Biochemist: Which surface does this binder cover? The target is a pyrin domain-containing protein from Toxicofera, and the design is a 92-residue minibinder.

Target sequence: MEELQESLEDVLLFALDDLHGEDFKRFKNKLHFSYLEGKDPIPWSKLKNANTLDVLQLLLEVYGEQGAQDATVKVLRAINMRDSASRLQKWN

Starting binder: SSNLSEEAVEALRDPKKRRRVAREMIERGLLASKEDLKELAKEALRRGFSKDDVGEVGEALLIIARRKGNERLAAEAADVFQEAMERLDAAQ

The two are predicted to dock like this:
């Protein structure tokens, strides 16, 4: 059986799903206040009730594929999830 | 107060008044320093602002500061209000 090939969306979703409880809350808080790619923050109204899939879709809509990866890495580092950030940054 | 008035701080809880009051506070020099921002956040927490209210206040301040070209105030507002949100998360 061949191994499944992962898309960027799959890898991002996996990284977000790996954020449990308080870490996911911290991710959303930090993302909300992050000034990334010269864009205004993602509104709190969109993030407050967002699950991991919702956050993934917001990241892709606002930043595009490369931008979403970069933004996720930056926020993961900012909340001290360094291993997750490094694994994501090395994906390709 | 001369200083943040109780009425002005409470108005930040109201979505209909928030942006105008936040803008007036910044324009009147009431939120000129990080210490001023910390006092606002402390008062909001003392008054029982929800995490959502704190997030929306921080968003308004950040956006207004940036539109006025005050990147330092925007960054300080982001830092102070992200911390306030995290303190509310930790309290639950």

Structural biologist: A mostly helical patch with an adjoining loop. The target offers aromatic side chains at His32, Phe33, Tyr35 and Trp44, bordered by polar ones such as Lys25, Asn29 and Asp40. The binder covers it with its fourth and fifth helices. Every structure and effect here comes from comparing computed models, and none is measured.

Biochemist: Let's call the best design so far the template and compare each candidate with it. Is binding lower or higher after the swap G55A?

Structural biologist: Higher, by prediction. In the binder's fourth helix, Gly55 makes a backbone hydrogen bond to target His32. Alanine keeps that and rests its methyl group on target Trp44. It probably fills a small gap, and may also steady the helix. Nearby, binder Leu62 and Glu71 gain contacts with target Tyr35, and binder Arg66 bonds to the backbone of target Lys39. This candidate becomes the template.

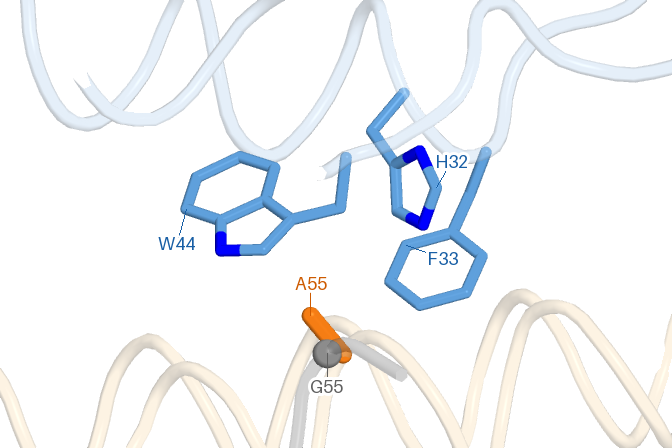
G55A, with the old residue in gray, the new in orange, and target His32, Phe33 and Trp44 in blue. Only one of the repeated predictions is pictured each time, with dashes for its possible hydrogen bonds; the description keeps to bonds found in a majority of the models.

Biochemist: Does R66D reduce the binder's affinity for the target?

Structural biologist: Yes, predicted affinity falls sharply. Arg66, on the fourth helix, lies against target Tyr35 and Gly38 and hydrogen-bonds to the target backbone at Gly38 and Lys39. With aspartate, the binder cannot be placed reliably. A short acid presumably cannot replace those bonds and may be repelled by target Asp40. The template keeps arginine.

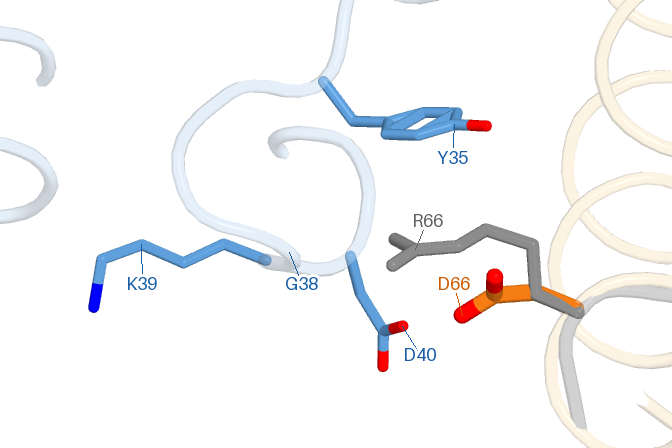
R66D laid onto the template's pose, beside target Tyr35, Gly38, Lys39 and Asp40.

Biochemist: Good or bad for binding: E86D?

Structural biologist: Good, in the model. Glu86, on the fifth helix, forms a salt bridge with target Arg26, whereas aspartate hydrogen-bonds to target Asn29. The charge is unchanged, so the shorter reach seems to suit this spot. Asp86 joins the template.

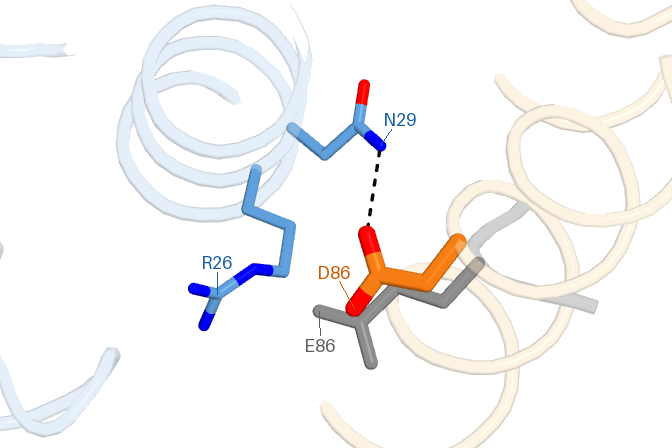
E86D with target Arg26 and Asn29.

Biochemist: Hypothetically, would K17E with A74Q make the binder worse or better?

Structural biologist: Better at binding, the prediction says, though the contacts don't explain it. Position 17, in the second helix, has no lasting contact with the target either way, and position 74, in the fifth, only grazes target Tyr35 before and after. Binder Asp52 even loses a salt bridge to target Lys48, and binder Leu62 and Ile63 come away from target Pro41. Both swaps carry forward, and neither can be credited alone.

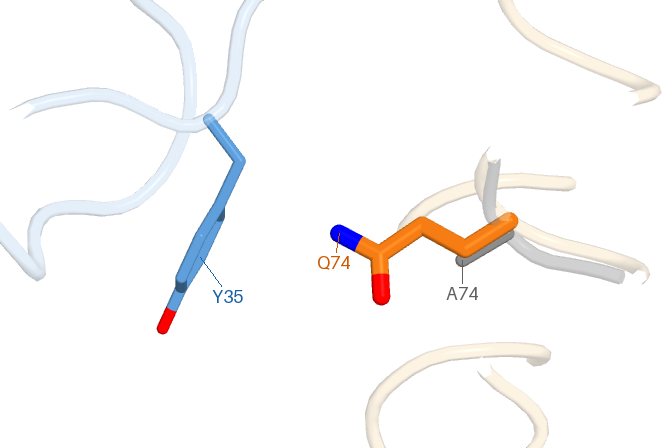
A74Q with target Tyr35.

Biochemist: Is binding lower or higher after E56H plus E59M?

Structural biologist: Lower, as modelled. Both are on the fourth helix, where position 56 only skims the target with either residue. Glu59 lies against target His32 and hydrogen-bonds to the backbone of target Trp44. Methionine spreads over target His32, Phe33 and Pro41 but loses that bond. Binder Arg66 also loses a salt bridge to target Asp40, although binder Asp52 and Asp86 gain bridges to target Lys48 and Arg26. The losses may outweigh the gains, but the two swaps can't be separated. Neither is kept.

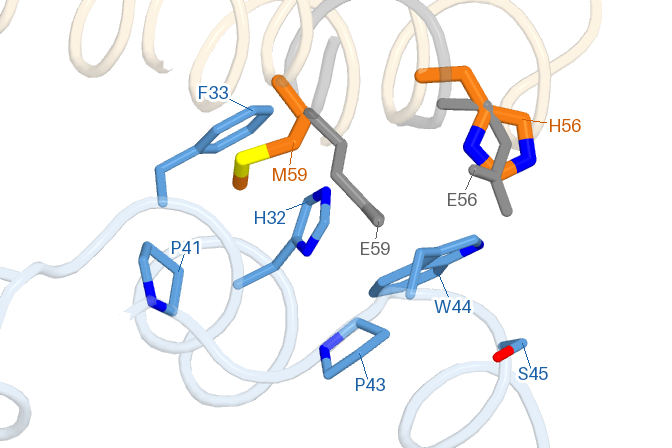
E56H and E59M with target His32, Phe33, Pro41, Pro43, Trp44 and Ser45.

Biochemist: Does D89E reduce affinity, or raise it?

Structural biologist: It greatly reduces computed affinity. Asp89, on the fifth helix, leans on target Lys25 and hydrogen-bonds to target Asn29. Glutamate gains a salt bridge to that lysine but gives up the asparagine. Its extra carbon seems to carry the acid past its best position, so Asp89 stays.

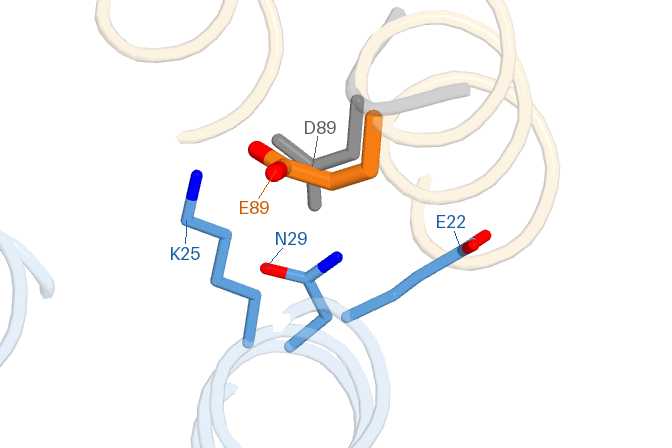
D89E with target Glu22, Lys25 and Asn29.

Biochemist: Is L62G together with R66K good or bad for binding?

Structural biologist: Neither, by prediction. Leu62, on the fourth helix, sits against target Phe33, while glycine merely brushes target Tyr35. Lysine at 66 loses arginine's packing with that tyrosine but preserves the salt bridge to target Asp40. This suggests the positive charge matters more than the leucine's bulk. The template is unchanged.

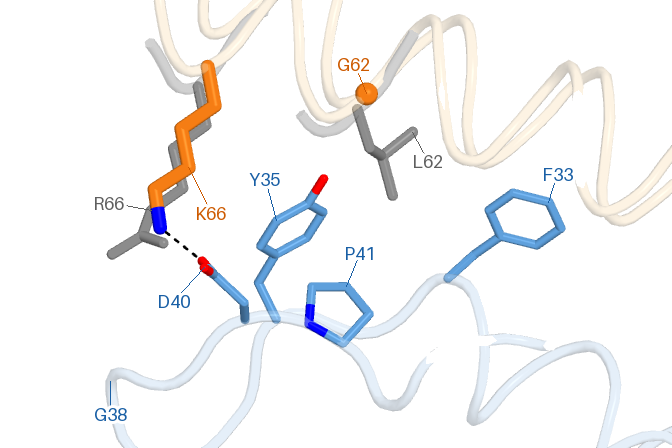
L62G and R66K with target Phe33, Tyr35, Gly38, Asp40 and Pro41.

Biochemist: Would A78Q make it worse at binding or better?

Structural biologist: Far worse, in the model. Ala78, on the fifth helix, meets target Phe33. Glutamine keeps that contact and adds a hydrogen bond to the same residue's backbone, while binder Asp52 regains its bridge to target Lys48. Those additions don't account for the drop; perhaps the space comfortably fits only a small side chain. Alanine stays.

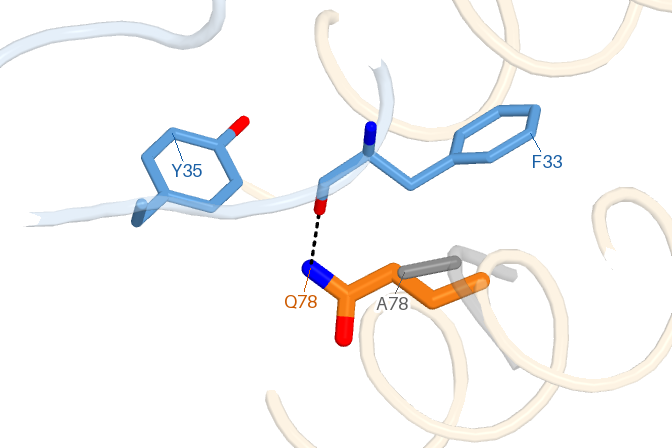
A78Q with target Phe33 and Tyr35.

Biochemist: After D89Q, is binding lower or higher?

Structural biologist: It is predicted to be much lower. Like aspartate, glutamine touches target Lys25 and hydrogen-bonds to target Asn29, so that bond alone is not enough. Glutamate keeps the charge and also fares badly. Both are longer than aspartate, which points to a preference for the short acid the template retains.

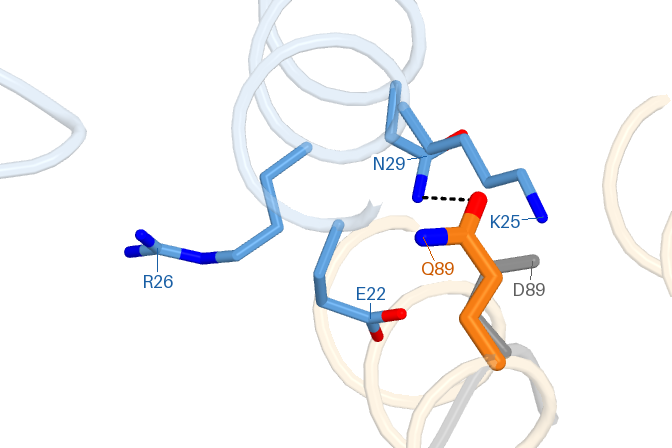
D89Q with target Glu22, Lys25, Arg26 and Asn29.

Biochemist: Does D52F weaken the binder's hold, or strengthen it?

Structural biologist: It weakens the modelled hold considerably. Asp52, on the fourth helix, both lies against target Trp44 and hydrogen-bonds to it. Phenylalanine offers only the packing, and binder Glu59 loses its bond to that tryptophan's backbone too. The tryptophan apparently needs polar partners here, and the swap is dropped.

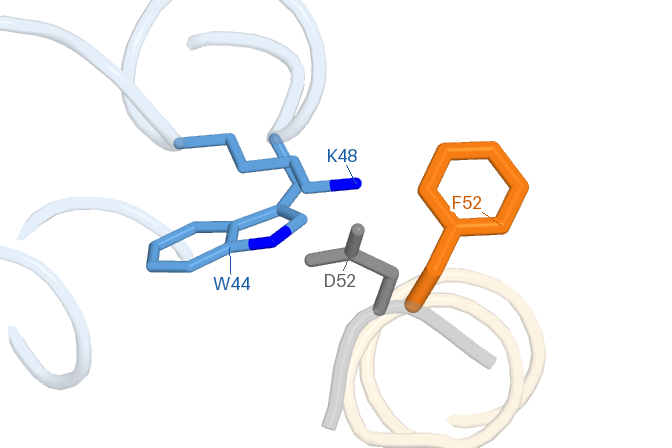
D52F with target Trp44 and Lys48.

Biochemist: Good or bad for binding: A78L?

Structural biologist: Very bad, by prediction. Leucine contacts target Phe33 just as alanine does, so no lost partner explains it. With a polar and a greasy replacement both faring poorly, size looks the likelier problem. The template keeps Ala78.

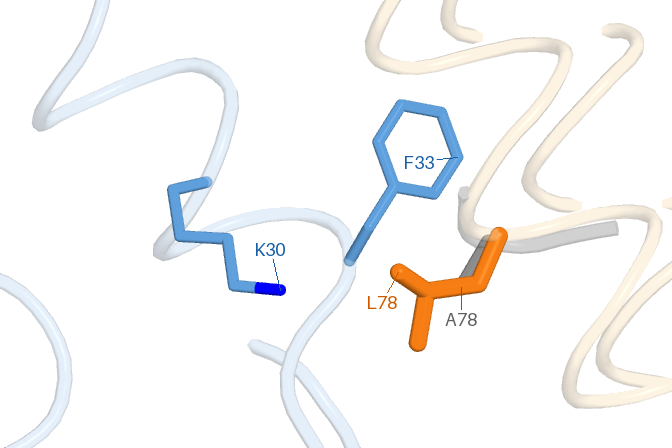
A78L with target Lys30 and Phe33.

Biochemist: Hypothetically, would A91R make binding worse or better?

Structural biologist: Neither, as computed. Position 91 lies at the end of the fifth helix, and neither residue has a steady partner on the target, which fits the lack of effect. The swap isn't carried forward.

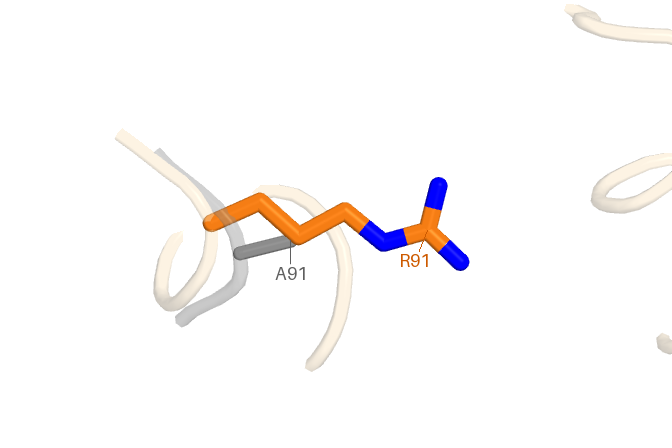
A91R, with no target residue near enough to draw.

Biochemist: Is binding lower or higher with D52W and R66K?

Structural biologist: Lower, in the prediction. Tryptophan at 52 covers target Trp44, Ser45 and Lys48 but loses aspartate's hydrogen bond. Binder Glu59 again loses its bond to the target backbone, and binder Ala78 parts from target Phe33. Lys66 keeps arginine's contacts with target Tyr35 and Asp40, so I suspect position 52, although this candidate doesn't isolate it. The template stands.

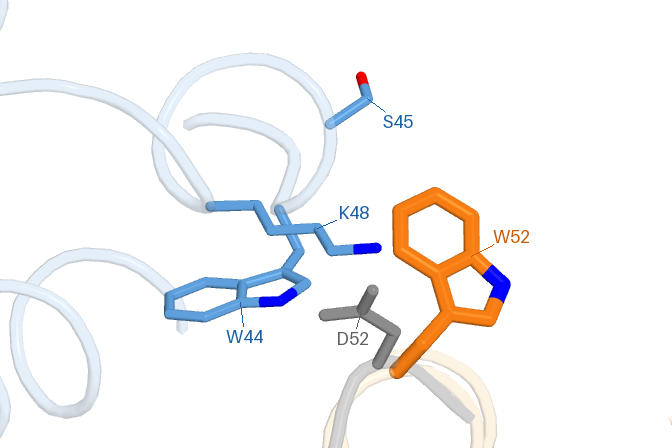
D52W with target Trp44, Ser45 and Lys48.

Biochemist: Does A78I with F81Y reduce affinity, or increase it?

Structural biologist: It reduces the expected affinity. Both fifth-helix positions contact target Phe33 before and after, and isoleucine also reaches target Tyr35. Crowding at 78 would fit the other candidates there, but the new hydroxyl at 81 could also play a part. Neither swap is adopted.

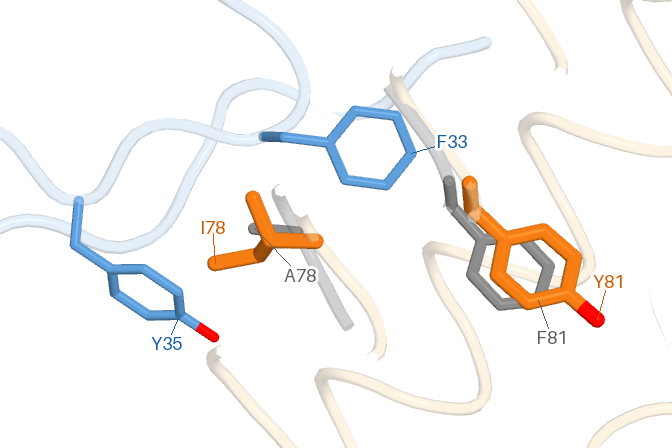
A78I and F81Y with target Phe33 and Tyr35.

Biochemist: And R66Q, good or bad?

Structural biologist: Very bad for modelled binding. Arginine's packing against target Tyr35 and its salt bridge to target Asp40 disappear, and the binder adopts a different pose, with Gln66 hydrogen-bonding to target Asn29. Taken with the aspartate and lysine candidates, this suggests a positive charge here helps set the binder's orientation. Arg66 stays.

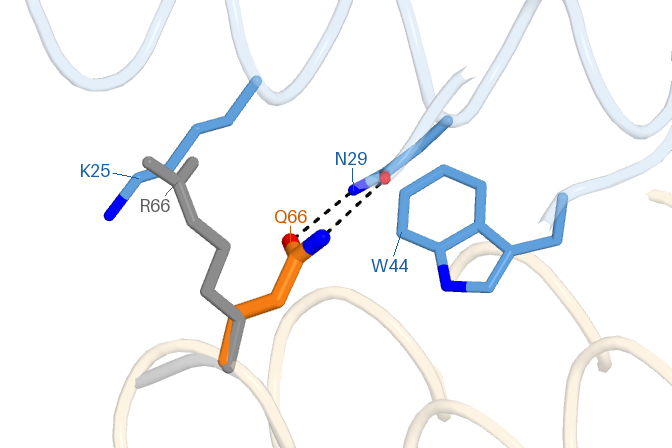
R66Q, with the template laid onto the new pose, beside target Lys25, Asn29 and Trp44.

Biochemist: Would L62E make this binder worse or better?

Structural biologist: Much worse, by prediction. Leu62 rests on target Phe33, and with glutamate no dependable pose emerges, leaving no new contacts to read. Glycine is tolerated here alongside R66K, so the likely trouble is burying a charge beside an aromatic ring. Leucine remains.

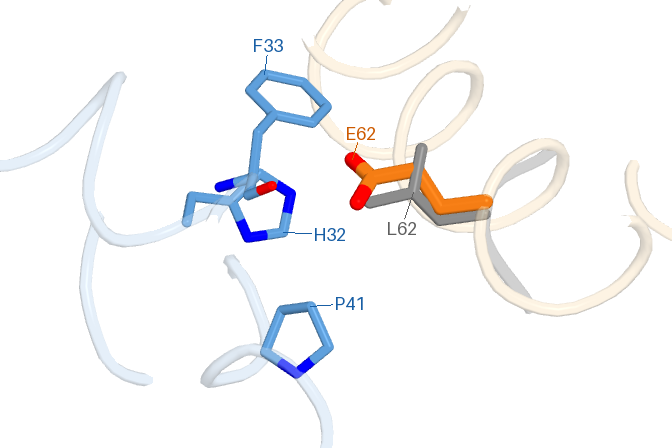
L62E laid onto the template's pose, beside target His32, Phe33 and Pro41.

Biochemist: Is binding lower or higher after Q74L?

Structural biologist: Neither; predicted binding is essentially the same. Gln74 only grazes target Tyr35, and leucine settles against it more fully. That contact seems to add little, and the template keeps glutamine.

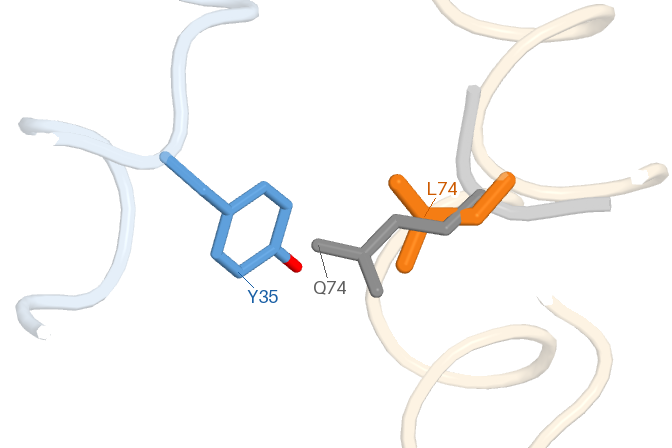
Q74L with target Tyr35.

Biochemist: Which design comes out best overall?

Structural biologist: The one carrying K17E, G55A, A74Q and E86D. It is predicted to bind far better than the start, and its interface is modelled with confidence.

Final binder: SSNLSEEAVEALRDPKERRRVAREMIERGLLASKEDLKELAKEALRRGFSKDDVAEVGEALLIIARRKGNERLQAEAADVFQEAMDRLDAAQ

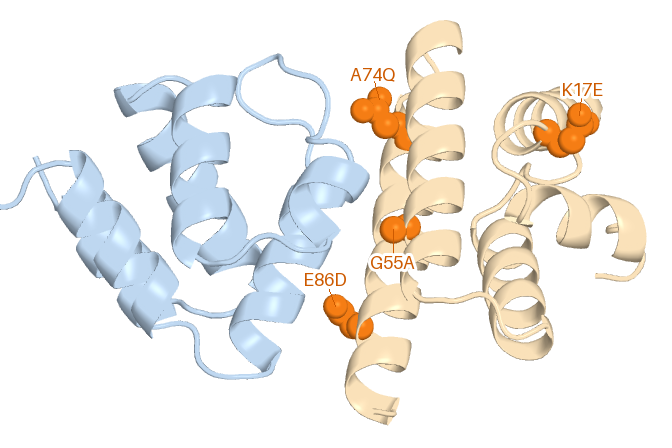
The whole final complex, with the target in pale blue, the binder in pale orange and side chains that differ from the start as orange spheres.

Biochemist: So what does this target want from a binder?

Structural biologist: The predictions favor a closely fitted nonpolar center ringed by specific polar contacts. In the center, binder Ala55 and Ala78 present small side chains to target Trp44 and Phe33 respectively, while binder Leu62, Phe81, Gln82 and Met85 also surround that phenylalanine. Around it, they favor a positive charge at binder position 66 facing target Asp40, hydrogen bonds from binder Asp52 and Glu59 to target Trp44, and short acids at binder positions 86 and 89 facing target Asn29. Binder Lys51 also bonds to that asparagine, though like Gln82 and Met85 it is never varied.

They disfavor larger residues at 78, longer ones at 89, aromatics at 52, an acid at 62 and loss of the positive charge at 66. Extra contacts alone are a poor guide on this surface, since several candidates gain some and are still predicted to bind worse.